Student: The target is a Betaproteobacteria antitoxin Xre/MbcA/ParS-like toxin-binding domain-containing protein: MMHEDTSFAELADQLAVLKRRQKELGLAALAHICRSDEVLAGRLRDAFGLDDEKAAEWLAQTGLAANASPIELLAGGRRDEVYNLLVSIAHGFGA

The starting minibinder is: SKSIKEEMLEALITGMSSVQFFYNYLLEKAEKGEATEEEIKKMDYLYRLGQYLNEQYQYVLSL

The predicted pose of the binder on its target:
Amino acid sequence: MMHEDTSFAELADQLAVLKRRQKELGLAALAHICRSDEVLAGRLRDAFGLDDEKAAEWLAQTGLAANASPIELLAGGRRDEVYNLLVSIAHGFGA
Amino acid sequence: SKSIKEEMLEALITGMSSVQFFYNYLLEKAEKGEATEEEIKKMDYLYRLGQYLNEQYQYVLSL
């Protein structure tokens, strides 16, 4: 049965599926940015180098406290906030 | 509709979360012996940035 008989192994399998889907969305977002926003793509390269999987993971990361993921910020027109985060991470606070 | 205080707190949380993500990423590389000297320097920077952001968060929260 589904309820009390749902094992932690089954729950872990479901989490793995969700994590895979989340990574796929991040990779799709990265591809979209690379086609449509060269400046933002450059900042992602500065922060993550050639580690596309890590960049994708960050773009889809919902671990920002009460705030949206970078993908959700971009969807809401808040591109400059995502850009500024990447500049801060790659180059520090100093210009 | 959001207050200036709420906007500041959200920005600080976003920054702290991003710093933690990058720090943990570089820490994993360092633990595997795969971090470059530049990446080790960046870990130190990110640690200090995290402390600074937390201090700013506590200050803004107290307003």

Tutor: All structures and binding effects here are inferred by computation, not measured.

Student: What does L49Y do in the first trial?

Tutor: It is predicted to be beneficial and becomes the incumbent, the design that subsequent mutations build on. On the binder's second helix, Leu49 rests against target Phe93, whereas tyrosine meets Ser88, a polar neighbor that may suit it.

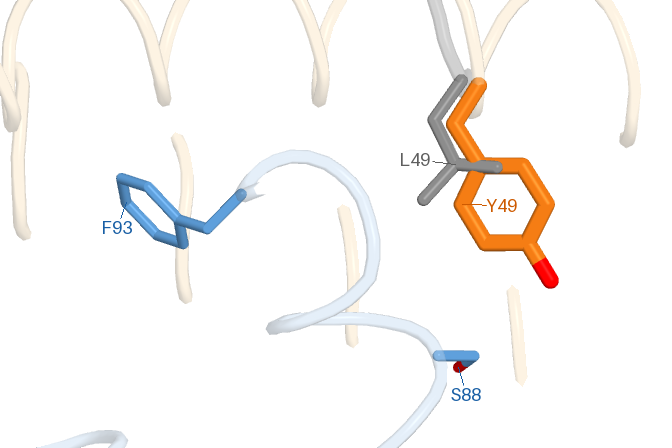
L49Y with target Ser88 and Phe93, showing the old side chain gray, the new one orange and target residues blue. Throughout, dashed lines are the polar contacts of just the one model drawn; the text counts only contacts that most of the models share.

Student: And F21L?

Tutor: Predicted affinity falls sharply. Phe21, on the first helix, lies against target Phe48, Lys54, Glu57 and Trp58. The variant cannot be placed reliably, but leucine probably fails to cover the surface a broad aromatic ring does.

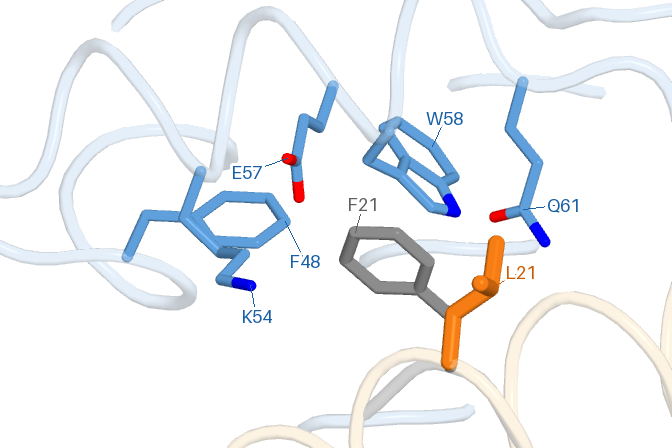
F21L overlaid on the earlier pose, with target Phe48, Lys54, Glu57 and Trp58.

Student: What about S17D?

Tutor: Predicted affinity rises, and the mutation is kept. Ser17 only grazes the target loop at Gly63, Leu64 and Asn67. Aspartate settles against Gly63 and Leu64 and hydrogen-bonds to the Leu64 backbone, plausibly anchoring the loop.

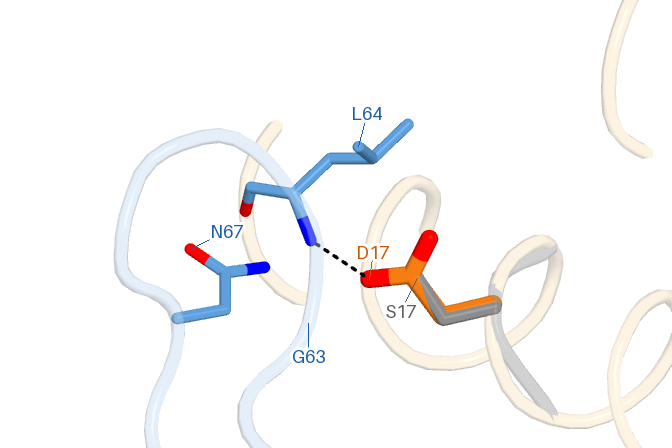
S17D with target Gly63, Leu64 and Asn67.

Student: How does K42E fare?

Tutor: It is predicted to be strongly deleterious, leaving no dependable binding mode. Lys42, on the second helix, leans on target Ile89 and Phe93. Either glutamate's shorter hydrocarbon stem or its opposite charge could be responsible.

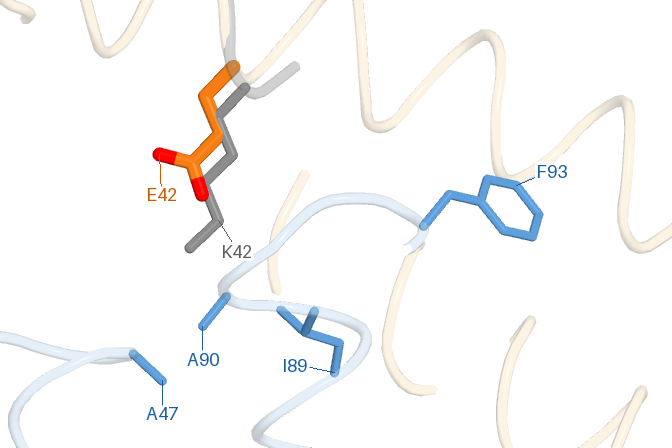
K42E with target Ile89 and Phe93.

Student: And F22L?

Tutor: Predicted affinity falls steeply, and the binder's placement becomes uncertain. Its Phe22 sits among target Ala47, Phe48, Trp58 and Ile89, a hydrophobic patch that seems to need the full ring.

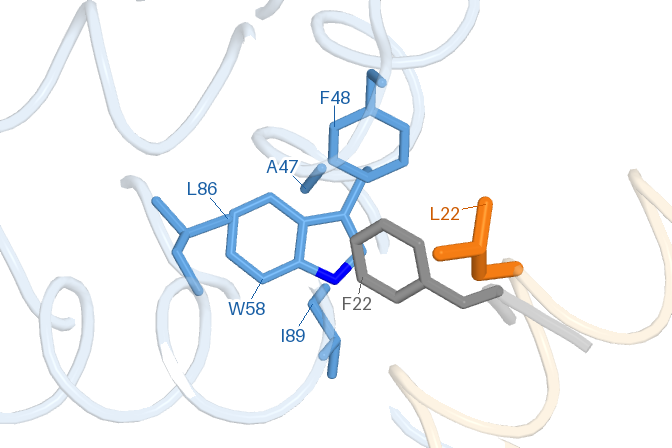
F22L with target Ala47, Phe48, Trp58 and Ile89.

Student: What happens with E10S?

Tutor: It is predicted to be neutral, so Glu10 stays. Serine keeps the backbone hydrogen bond to target Asn67 and adds a side-chain one, but binder Glu38 and Lys42 leave target Phe93, perhaps offsetting that.

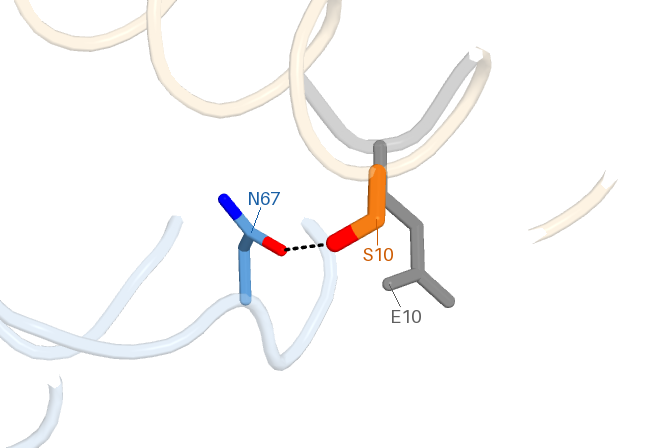
E10S with target Asn67.

Student: What about Y25H/Y45Q?

Tutor: The pair is predicted to be deleterious. Binder Tyr25 contacts target Phe48, Asp51 and Lys54, hydrogen-bonding to Asp51; histidine retains only Lys54. Binder Tyr45 bonds to the target's Ser88 backbone and touches His91 and Gly92; glutamine merely brushes Phe93. Both smaller residues lose contacts, so neither can be blamed alone.

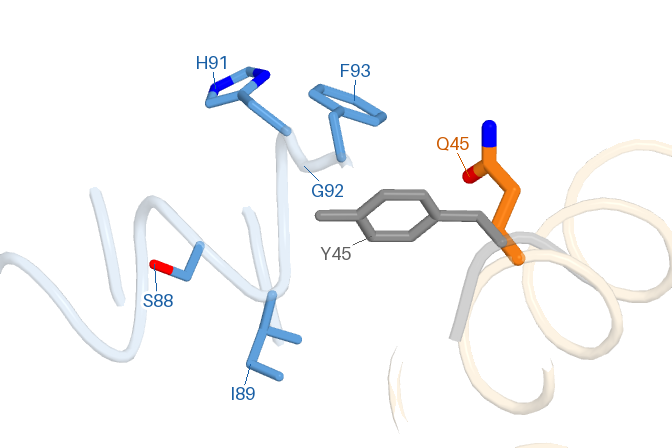
Y45Q with target Ser88, His91, Gly92 and Phe93.

Student: And A11S/S18N?

Tutor: Predicted affinity rises greatly, giving a new incumbent. Asn18 keeps serine's hydrogen bond to target Trp58 and also reaches Leu85, touching it and bonding to its backbone, although binder Asp17 loses its bond to target Leu64. Position 11 has no consistent contact either way, so the longer amide is the likelier cause, but this trial does not isolate it.

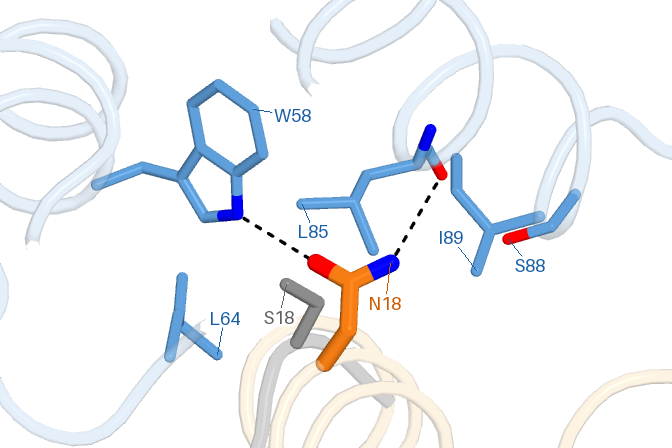
S18N with target Trp58 and Leu85.

Student: What does I4P do?

Tutor: Predicted affinity is essentially unchanged, and the incumbent stands. Neither residue engages the target, and proline is often tolerated this near a helix's start.

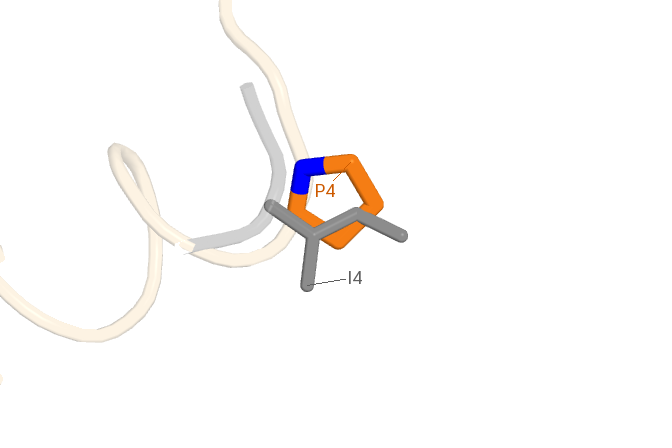
I4P, with no target residue close enough to draw.

Student: How about F21E/Y25Q?

Tutor: It is predicted to be highly deleterious, with no trustworthy docked structure. Rings that covered target Phe48, Lys54 and Trp58 give way to flexible polar chains, and target Glu57 might also repel the new glutamate.

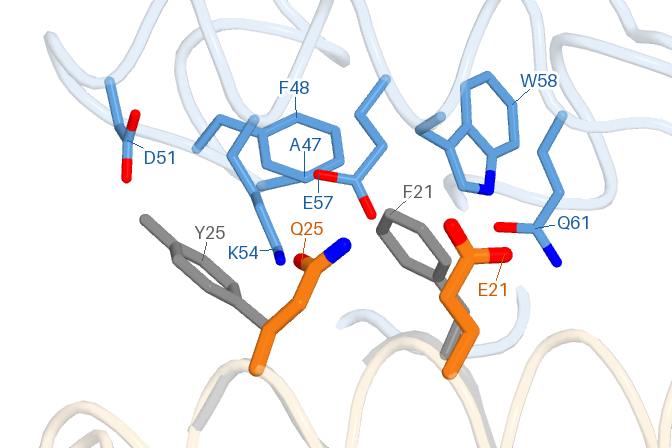
F21E/Y25Q overlaid on the earlier pose, with target Phe48, Asp51, Lys54, Glu57 and Trp58.

Student: And Y25W?

Tutor: The prediction is neutral, so it is not adopted here. Tryptophan covers the same target residues, Phe48, Asp51 and Lys54, without the hydrogen bond to Asp51. That suggests a large ring matters more than the hydroxyl.

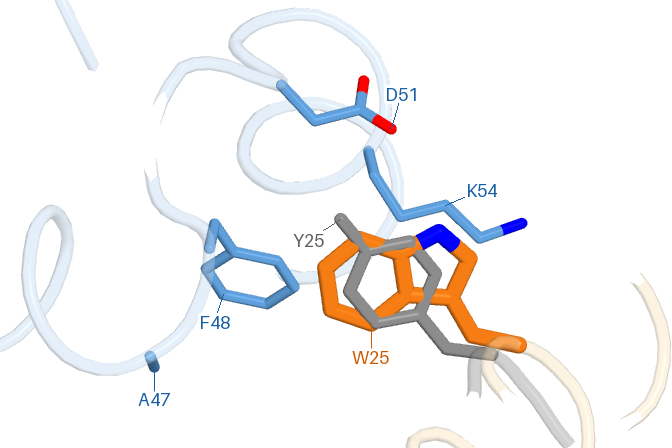
Y25W with target Phe48, Asp51 and Lys54.

Student: What comes of F22M/Y25V?

Tutor: A large fall in predicted affinity. Met22 retains target Ala47, Phe48 and Ile89 but misses Trp58, while Val25 reaches only Lys54. Hydrophobicity alone apparently cannot replace this pair of rings.

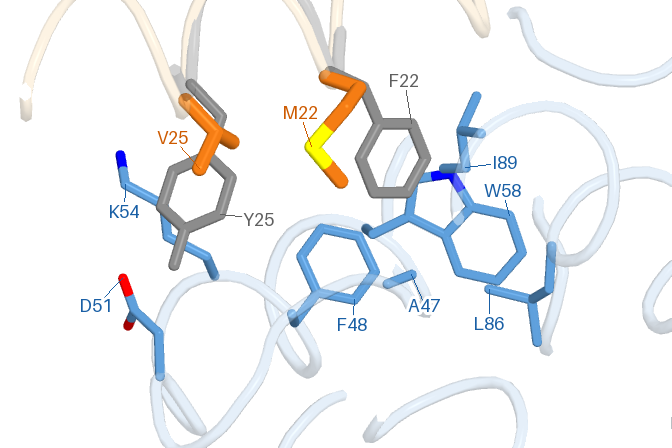
F22M/Y25V with target Phe48, Lys54, Trp58 and Ile89.

Student: And F22V/E28K/Y45F/L46H?

Tutor: Together they are predicted to be severely deleterious, and no clear complex emerges. The binder gives up the Phe22 ring, Glu28's salt bridge to target Lys54, and the Tyr45 hydroxyl that bonds to target Ser88. Leu46, which touches target Ile89, also becomes more polar. Their shares cannot be separated.

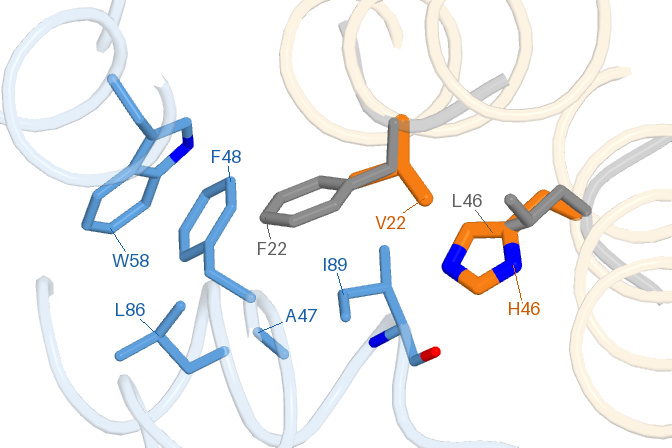
F22V/L46H overlaid on the earlier pose, with target Phe48, Trp58 and Ile89.

Student: What about T14F?

Tutor: Predicted affinity falls. Thr14 lightly touches target Leu64 and Leu85. Phenylalanine presses against Leu73 and Leu85, but binder Asn18, a helical turn away, loses its bond to the Leu85 backbone. The bulky ring may disturb its neighbor.

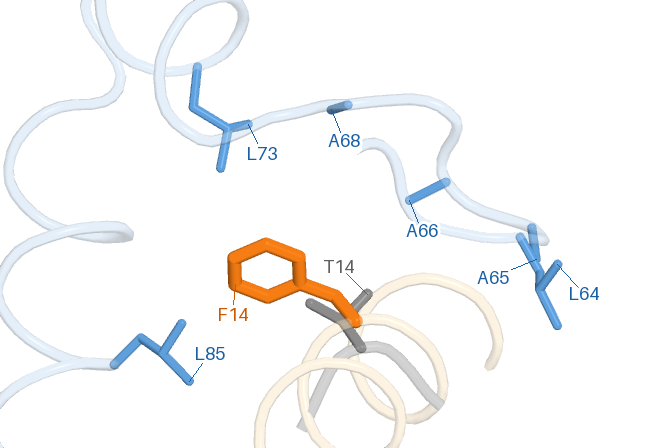
T14F with target Leu64, Leu73 and Leu85.

Student: And N18I?

Tutor: It is predicted to be strongly deleterious. Isoleucine contacts target Trp58, Leu85 and Ile89 but cannot make asparagine's hydrogen bonds. Binder Phe22 also parts from target Trp58, and binder Tyr25 from target Phe48. This position appears to need hydrogen bonding despite its hydrophobic surroundings.

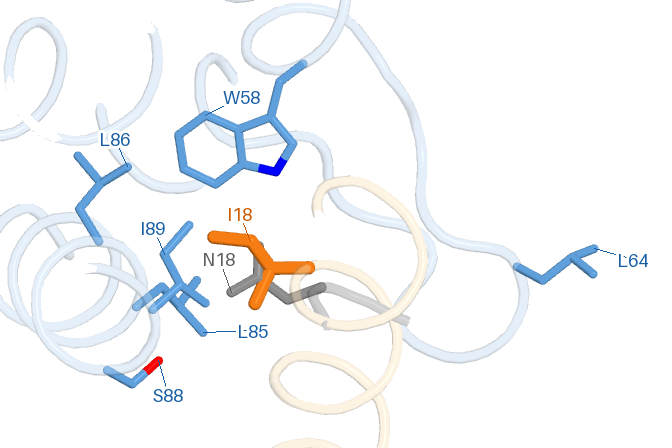
N18I with target Trp58, Leu85 and Ile89.

Student: How does S3T/I13L/T14I/Y25W fare?

Tutor: Predicted affinity rises, and all four enter the incumbent. Leu13 reaches target Ala65 and Ala66, where isoleucine had no consistent contact. Ile14 nestles against target Ala66, Leu73 and Leu85 without costing binder Asn18 its bond, and binder Asp17 gains one to the Ala66 backbone. Position 3 stays off the interface, and Trp25 sits as it did when neutral alone. Closer packing along the target loop is a plausible cause, though no single mutation can be credited.

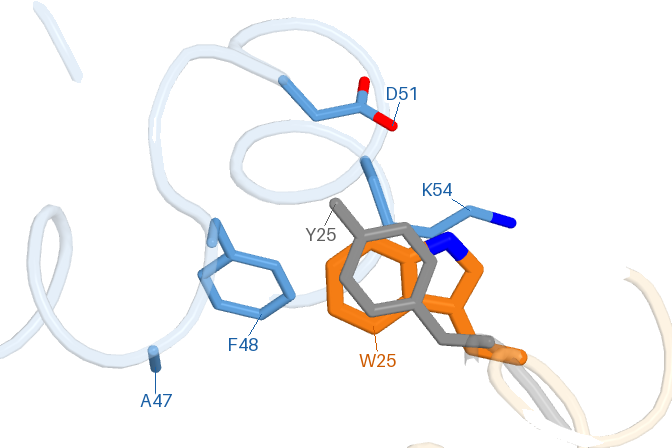
Y25W with target Phe48, Asp51 and Lys54.

Student: And F21Q/R48I?

Tutor: Predicted affinity falls drastically, with no convincing placement. Binder Arg48 has no regular target partner, whereas Phe21 spans target Phe48, Lys54, Glu57, Trp58 and Gln61. Losing that ring is the likelier explanation, consistent with F21L.

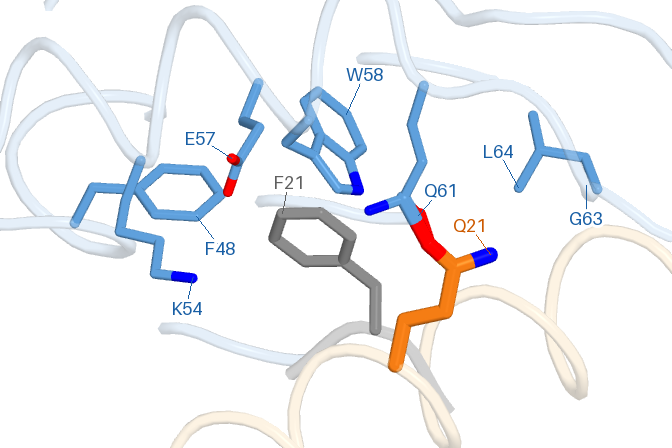
F21Q with target Phe48, Lys54, Glu57, Trp58 and Gln61.

Student: Which design is best overall?

Tutor: The one combining L49Y, S17D, A11S/S18N and S3T/I13L/T14I/Y25W. Its interface is confidently modelled, and it is predicted to be far better than the start: SKTIKEEMLESLLIGMDNVQFFYNWLLEKAEKGEATEEEIKKMDYLYRYGQYLNEQYQYVLSL

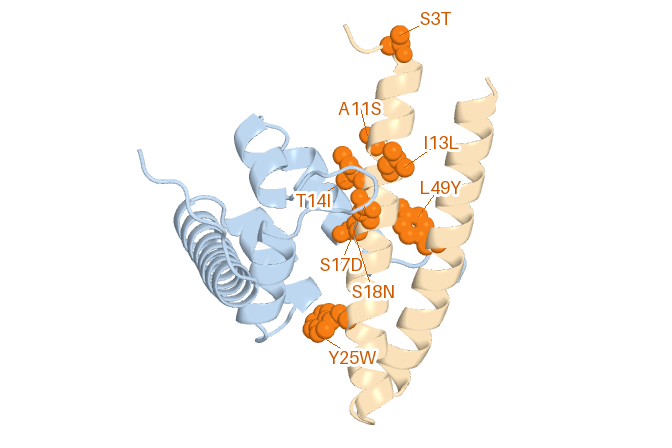
The final complex, with the target pale blue, the binder pale orange and side chains that differ from the start as orange spheres.

Student: So what does this target want from a binder?

Tutor: The predictions favor an aromatic core on the first helix: phenylalanines at 21 and 22 against target Phe48 and Trp58, and tyrosine or tryptophan at 25 beside Asp51 and Lys54. They favor hydrogen bonds from Asn18 to target Trp58 and the Leu85 backbone, and from Asp17 to the backbone of the target loop, with medium aliphatic residues apparently suiting 13 and 14. On the second helix, Lys42, Tyr45, Leu46 and Tyr49 cover the target around Ser88 and Ile89.

They disfavor smaller or polar replacements for the core rings, glutamate at 42, phenylalanine at 14 and isoleucine at 18. In those last two cases, added hydrophobic contact does not seem to repay the lost hydrogen bonding.